Scientist: The target is a hydrogenase expression/formation protein from Gammaproteobacteria: MNDDIPMDRLATLLARLVKHHGLPLLDETGVEVFAAASGVNLLFFPEDPERVPESWDVAAILPELLKGLPESCRVGVVPPANGRLLRERYGFKRWPALVFLRDGGYLGAIEGMKDWAVFLAEARQILSRPASRPPLNLNIPVAGDSPACH

The starting design is a 94-residue minibinder: SLREEVKKVMVEVLEEYAKKFGLPPLDKVKGFEFEEVEPYYIALLKLNDVSFLMQLSKDGEVLAVSSQDDRYAKALQAAKPVLQEKLKEIIKNQ

In silico complex, binder last:
């Protein structure tokens, strides 16, 4: 008896991101830790590629994007079920989304897929911004009041 | 084998937590994939019509859990520490 079923398209996408790019998967708890870390941290929010095929496109460009950015970035992948719970926290409305954070502060987001040159230019522009206040739903004192850094 | 022990733990805990949360039963294993993808293990388990994903560290920490069916999301988050406790013990014993 064959006890293995072929993975669906979403599972294939997530497995590829982990296997080929070494990117961690982040659930809600993982996002809290990842997003608060020092340095430039990106959260990738894919959607089911059967419904939103652009998720394949953004996933495919991530390694080349990271090479084209002016600084080292870490990327974590938020599976769609977990991302639906976090969407309002990070203020994006369209899927897939790539959210840019620096030292726990929000820089901006790219929503959907665009021509490569536009995507890269937007990413570089976002990285040039000063760290902004946390996403709109944060009344959490940790991000703004804590003397701890990193 | 580690693969079979991980499968057994996932099935046991997810079946238990589906019951605890009054959700449709998870009692039929339809597929299981377990891969070492440095620096992680990735497990994909299909129970009945619901797919589950779990990412493990080599130490047995459960780094992420995800369900493709949102009805199981709360049960899965509640199950995460129990999964971790059992998987850490398995990995220690090799």
């Amino acid at each position: 008896m064959n006890d293995d079923i072929p993975m669906d398209r979403l599972a294939t996408l997530l497995a590829r991101l982990v296997k080929h790019h070494g990117l961690p998967l982040l659930d809600e708890t993982g996002v809290e830790v990842f997003a608060a870390a020092s340095g430039v941290n990106l959260l990738f929010f894919p959607e089911d590629p059967e419904r939103v095929p652009e998720s394949w496109d953004v996933a495919a460009i991530l390694p080349e994007l990271l090479k084209g950015l002016p600084e080292s970035c870490r990327v974590g992948v938020v599976p769609p079920a977990n991302g639906r719970l976090l969407r309002e926290r990070y203020g994006f409305k369209r899927w897939p989304a790539l959210v840019f954070l620096r030292d726990g502060g929000y820089l901006g987001a790219i929503e959907g897929m665009k021509d490569w040159a536009v995507f890269l230019a937007e990413a570089r522009q976002i990285l040039s911004r000063p760290a902004s206040r946390p996403p709109l739903n944060l009344n959490i004192p940790v991000a703004g009041d804590s003397p701890a850094c990193h | 084998s580690l693969r079979e022990e991980v499968k057994k733990v996932m099935v046991e805990v997810l079946e238990e937590y589906a019951k605890k949360f009054g959700l449709p039963p998870l009692d039929k294993v339809k597929g299981f994939e377990f891969e070492e993808v440095e620096p992680y293990y990735i497990a994909l388990l299909k129970l009945n019509d619901v797919s589950f994903l779990m990412q493990l560290s080599k130490d047995g920490e459960v780094l992420a859990v995800s369900s493709q069916d949102d009805r199981y999301a709360k049960a899965l988050q509640a199950a995460k520490p129990v999964l971790q406790e059992k998987l850490k013990e398995i990995i220690k014993n090799q």

Where do they meet?

Colleague: The binder's sheet covers a nonpolar target patch including Met7, Leu14, Val18 and Leu25, bordered by salt bridges to the target's Lys19, Asp27 and Arg84. All structures and binding effects here come from prediction, not measurement.

Scientist: How would binding shift with serine 66 to threonine and alanine 73 to asparagine? Binder Ser66 touches the target's Pro79 and hydrogen-bonds to Asn82; Ala73 has no steady partner.

Colleague: It would probably strengthen, making this candidate the baseline, our best design so far. Thr66 keeps Pro79 but loses the hydrogen bond, and Asn73 grazes the target's Ala81. Contacts also shift elsewhere, so neither substitution gets sole credit.

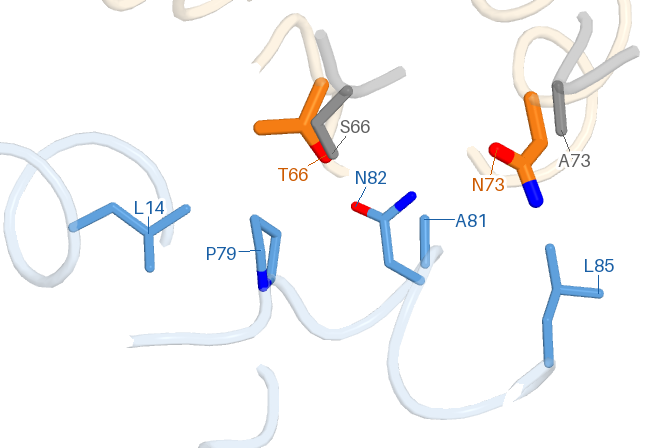
Serine 66 to threonine and alanine 73 to asparagine near the target's Pro79 and Ala81, with old side chains gray, new ones orange and target residues blue. Here and below, any dashes link polar atoms that lie close in one sampled model; a bond that most other predictions lack is treated as absent in the text.

Scientist: How would leucine 44 to glutamine change engagement? That strand leucine rests on the target's Met7.

Colleague: Predicted engagement weakens, so the baseline stays. Gln44 loses Met7 and only brushes the target's Ala11 and Ala15. A polar amide probably suits this greasy surface poorly.

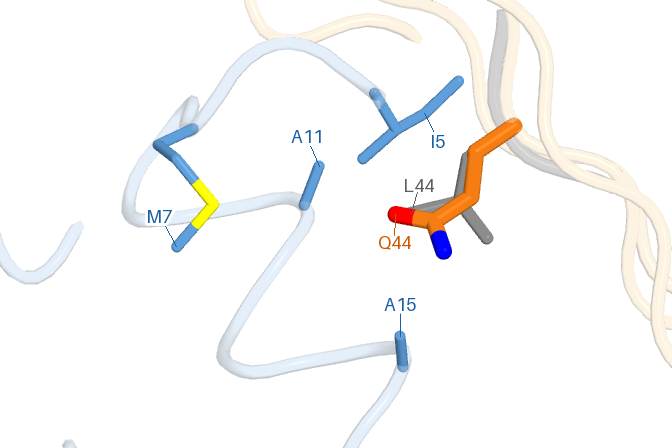
Leucine 44 to glutamine beside the target's Met7, Ala11 and Ala15.

Scientist: Tell me plainly whether threonine 66 to phenylalanine with glutamine 77 to glutamate helps or harms. Thr66 meets the target's Pro79; Gln77 skims its Glu28 and Leu85.

Colleague: It harms predicted binding badly, and both are dropped. No reliable arrangement emerges. The ring may be too bulky, or the glutamate may repel Glu28.

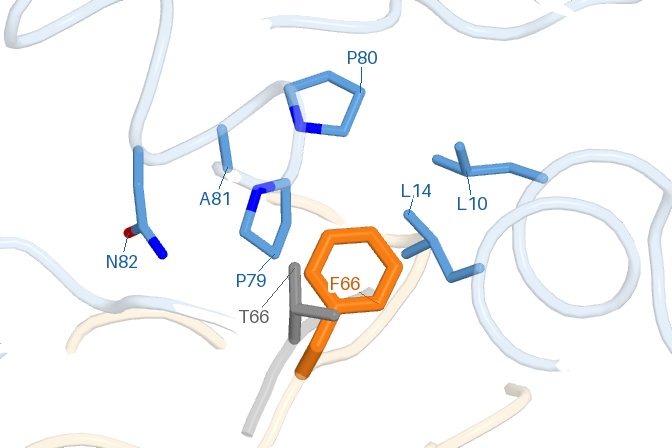
Threonine 66 to phenylalanine near the target's Pro79 and Asn82.

Scientist: Does lysine 30 to leucine with glutamine 68 to aspartate compromise binding? Lys30 grazes the target's Asp3 and Ile5, while Gln68, in a loop, lies against its Asp8 and Leu10.

Colleague: Yes, severely in the prediction, so neither is kept. Leu30 finds no lasting contact, and Asp68 puts negative charge beside Asp8. Repulsion is plausible, though untested on its own.

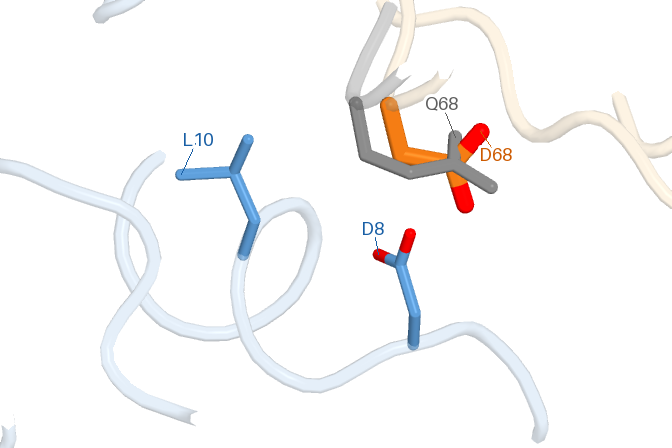
Glutamine 68 to aspartate beside the target's Asp8 and Leu10.

Scientist: What would isoleucine 42 to valine and leucine 53 to glutamate do? Ile42 covers the target's Val18, and Leu53 its Leu14 and Ala15.

Colleague: Binding would likely weaken greatly, so the baseline stands. The complex cannot be placed confidently. Burying a carboxylate against a nonpolar helix is probably costly, and the shorter valine may also pack less well.

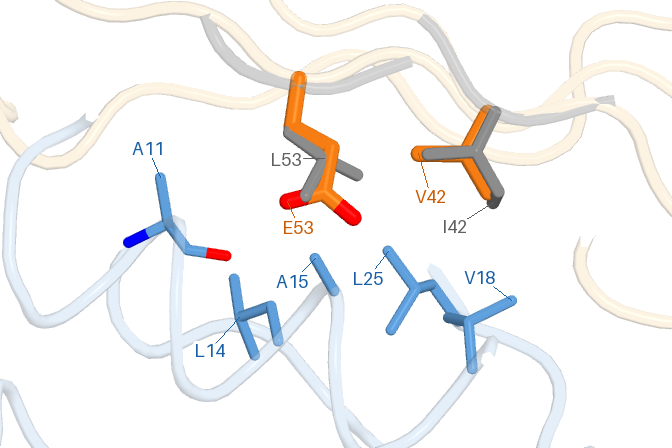
Leucine 53 to glutamate and isoleucine 42 to valine, overlaid on the earlier pose near the target's Leu14, Ala15 and Val18.

Scientist: How would glutamine 77 to lysine affect engagement? This helix position lightly touches the target's Glu28 and Leu85.

Colleague: It strengthens predicted engagement and joins the baseline. Lys77 only grazes Glu28, but opposite charges can attract without close packing, which may explain the gain.

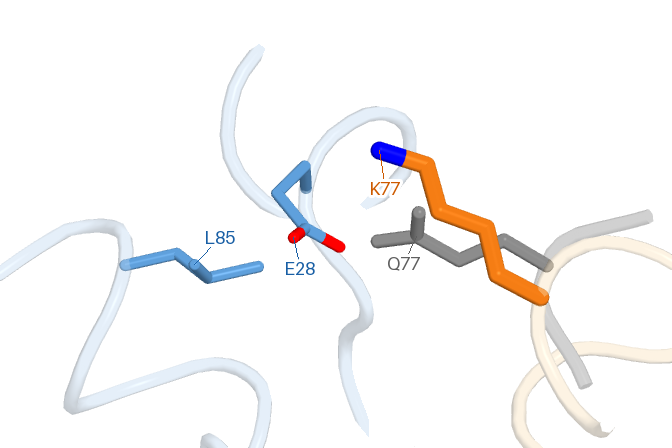
Glutamine 77 to lysine near the target's Glu28 and Leu85.

Scientist: Is leucine 63 to tyrosine with aspartate 70 to leucine a help or a harm? Leu63 brushes the target's Leu25 and Asp27; Asp70 forms a salt bridge with its Arg84.

Colleague: A large predicted harm, so we keep neither. Tyr63 remains peripheral, while Leu70 leans on the target's Ala81 and Arg84. That packing may not repay the lost charge pair, though the tyrosine could contribute too.

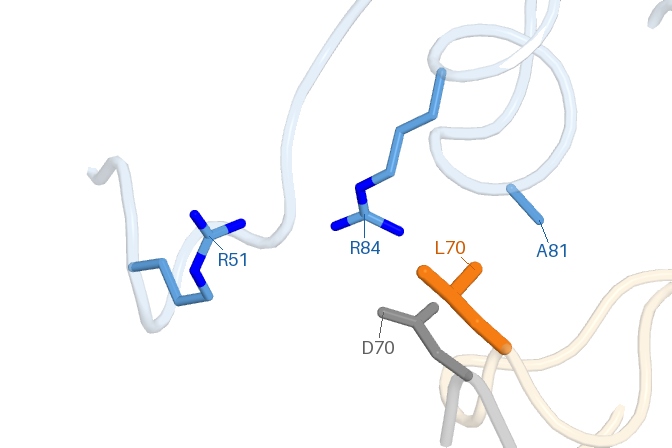
Aspartate 70 to leucine beside the target's Ala81 and Arg84.

Scientist: Is binding compromised by lysine 30 to asparagine and serine 51 to asparagine? Lys30 touches the target's Ile5, and Ser51 hydrogen-bonds to its Asp8.

Colleague: No, predicted binding roughly matches the baseline, which stays. Asn30 lets go of Ile5; Asn51 keeps the Asp8 bond and adds one to the target's Pro6 backbone. Gains and losses may cancel.

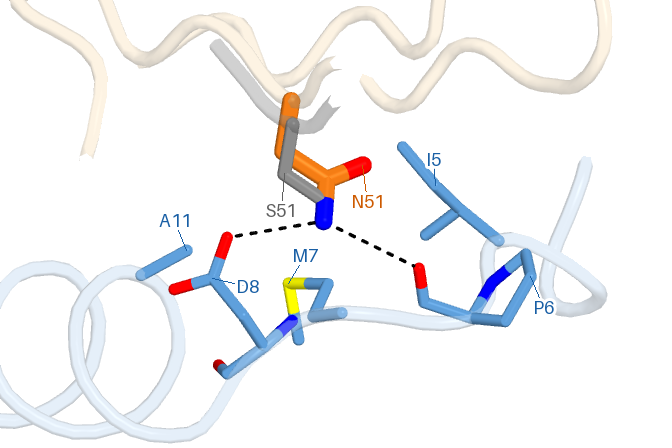
Serine 51 to asparagine near the target's Pro6 and Asp8.

Scientist: How would binding respond to phenylalanine 32 to tyrosine and leucine 63 to tryptophan? Phe32 skims the target's Asp3 and Met7, and Leu63 its Leu25 and Asp27.

Colleague: It would likely weaken, so both are discarded. Tyr32 has no steady partner, and Trp63 gains no packing for its bulk. These marginal contacts don't clearly explain the decline.

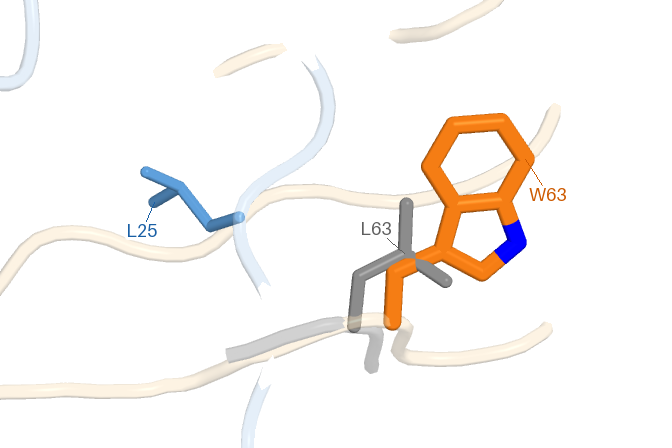
Leucine 63 to tryptophan near the target's Leu25.

Scientist: What happens to engagement with glutamine 55 to leucine and leucine 63 to proline? Gln55 presses on the target's Val18 and Leu25 and hydrogen-bonds to the Leu25 backbone. Leu63 sits at the fringe.

Colleague: Predicted engagement weakens sharply, leaving the baseline in place. No convincing pose remains. Leucine's side chain cannot make that hydrogen bond, and proline may disrupt the binder's strand.

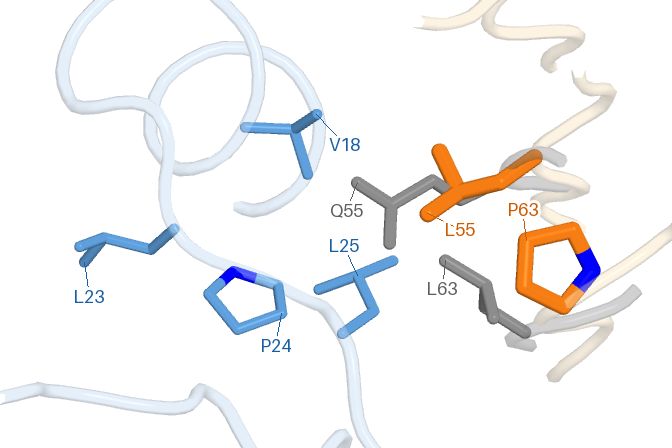
Glutamine 55 to leucine and leucine 63 to proline near the target's Val18 and Leu25.

Scientist: Plainly, does arginine 3 to lysine with leucine 45 to proline help or harm? Arg3 just reaches the target's Asp3, and Leu45 its Met7.

Colleague: It harms predicted binding greatly and is set aside. Neither new residue holds a contact, and the binder's Leu44 and Leu53 lose the target's Ala15. Proline lacks a backbone NH, so it may distort the sheet.

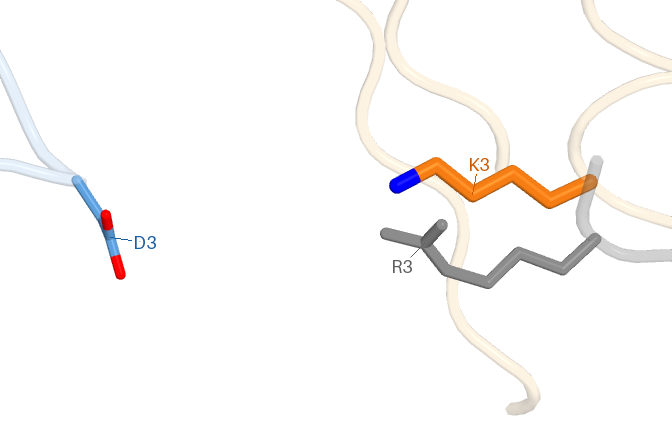
Arginine 3 to lysine near the target's Asp3.

Scientist: Does leucine 44 to aspartate compromise binding? In this baseline, Leu44 nestles against the target's Met7 and Ala15.

Colleague: Yes, the predicted loss is large, so leucine stays. No dependable pose is found. Together with the milder glutamine result, this suggests the spot dislikes polarity, and negative charge even more.

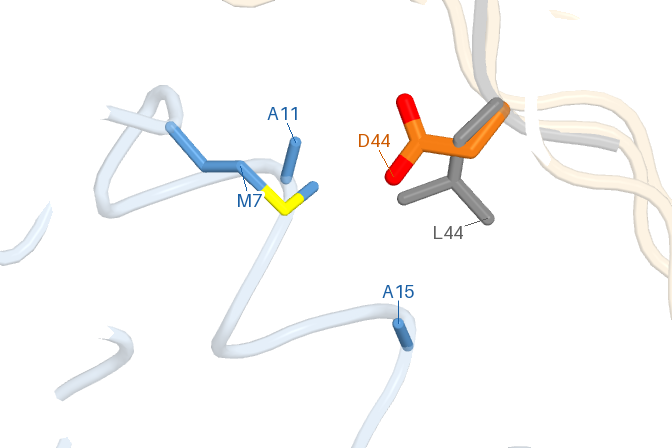
Leucine 44 to aspartate near the target's Met7, Ala11 and Ala15.

Scientist: How would binding shift with glutamine 55 to phenylalanine and asparagine 73 to aspartate? Gln55 has its packing and its bond to the target's Leu25 backbone; Asn73 brushes the target's Ala81 and Arg84.

Colleague: It would likely weaken a lot, so neither carries forward. Phe55 meets the target's Leu14 and Leu25, and Asp73 pairs with Arg84, but the binder moves and loses its salt bridge to the target's Lys19. Both replacements tried at 55 remove the backbone bond, hinting that it matters, though neither comes alone.

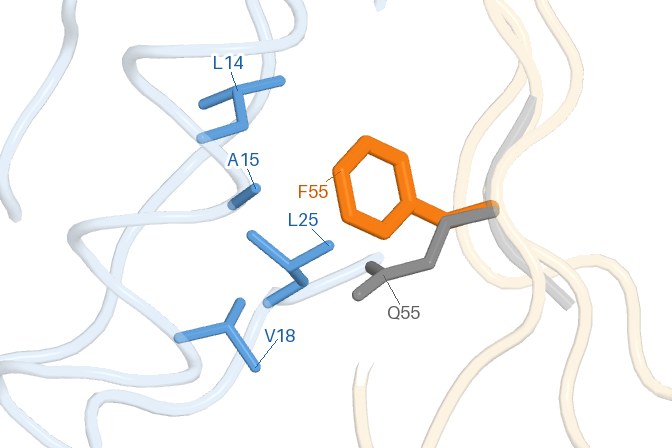
Glutamine 55 to phenylalanine near the target's Leu14, Val18 and Leu25, with the old binder overlaid on the new pose.

Scientist: How would valine 11 to isoleucine and tyrosine 17 to methionine change engagement? Both sit in the binder's first helix, without steady target contact.

Colleague: They strengthen predicted engagement and enter the baseline. Neither gains a contact, but binder Gln55 now touches the target's Pro24 and bonds to its Leu23 backbone. Any effect is presumably indirect, perhaps through internal packing.

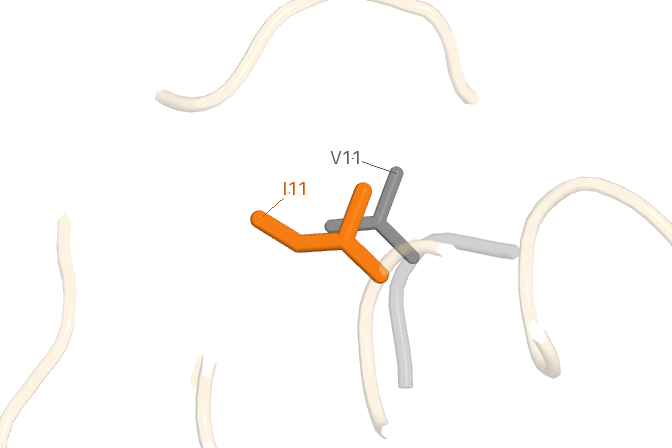
Valine 11 to isoleucine, with no target residue near enough to draw.

Scientist: Help or harm from tyrosine 40 to isoleucine and serine 51 to leucine? Tyr40 rests on the target's Pro24, and Ser51 bonds to its Asp8.

Colleague: Heavy predicted harm, so the baseline holds. Ile40 loses Pro24, Leu51 trades its hydrogen bond for the target's Ile5 and Ala11, and the binder slides. Either lost contact might have been holding it in position.

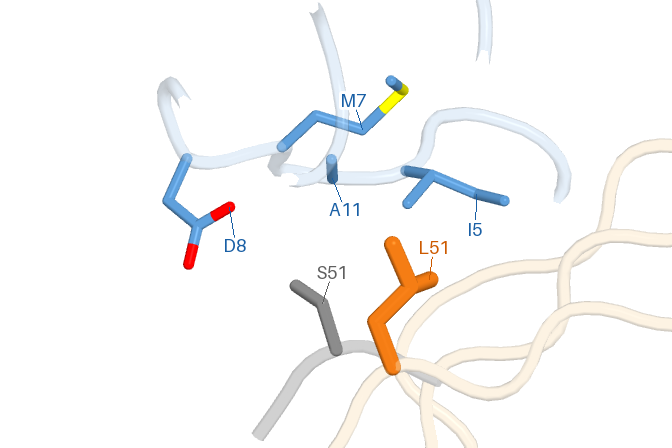
Serine 51 to leucine near the target's Ile5, Asp8 and Ala11.

Scientist: Does lysine 46 to leucine with valine 65 to isoleucine compromise binding? Lys46 touches the target's Met7 and bonds to its Pro6 backbone; Val65 has no steady partner.

Colleague: No, it's a predicted improvement, and both are kept. Leu46 settles against the target's Ile5, while Ile65 makes no lasting contact. The nonpolar pairing may help, but its share cannot be separated.

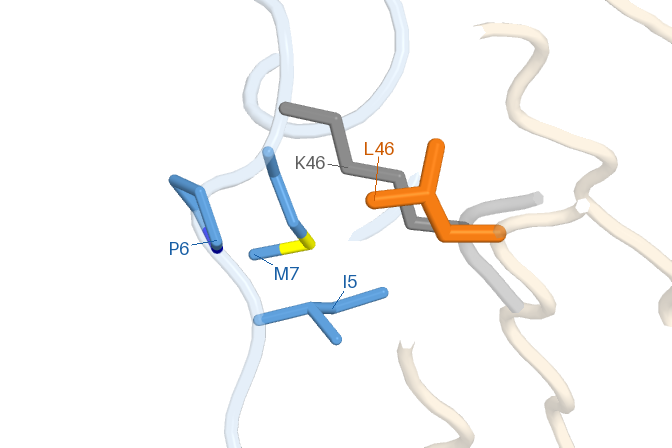
Lysine 46 to leucine near the target's Ile5, Pro6 and Met7.

Scientist: Which design is best overall?

Colleague: That last candidate, predicted to bind far better than the start, with a confidently modelled interface. It carries Ile11, Met17, Leu46, Ile65, Thr66, Asn73 and Lys77: SLREEVKKVMIEVLEEMAKKFGLPPLDKVKGFEFEEVEPYYIALLLLNDVSFLMQLSKDGEVLAITSQDDRYNKALKAAKPVLQEKLKEIIKNQ

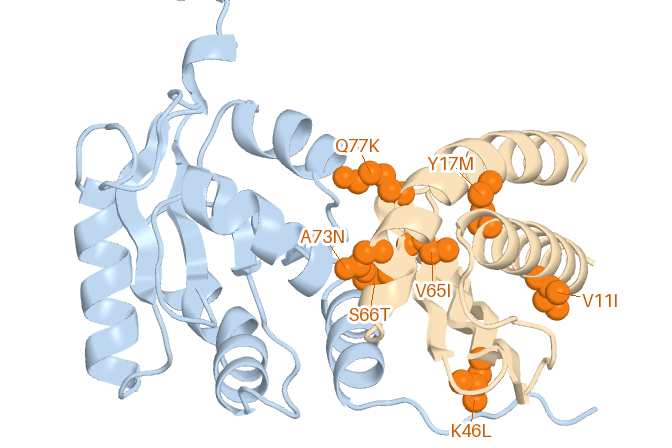
The final complex, target pale blue and binder pale orange, with side chains that differ from the start as orange spheres.

Scientist: What does this target want from a binder?

Colleague: The predictions favor a nonpolar center: binder Ile42, Leu44, Leu46 and Leu53 covering the target's Ile5, Met7, Leu14, Ala15, Val18 and Leu25, flanked by Tyr40 on its Pro24 and compact Thr66 on its Pro79. They favor hydrogen-bonding side chains at binder positions 51 and 55, facing the target's Asp8 and its Leu23 and Leu25 backbone. Around the rim they favor opposite charges, with binder Glu35, Asp70, Lys77 and Lys80 pairing with the target's Lys19, Arg84, Glu28 and Asp27, respectively.

They argue most directly against polar residues at binder position 44. From combined substitutions, they also caution against charge in the center, acids beside the target's Asp8 or Glu28, prolines in strands, and trading polar anchors for nonpolar bulk.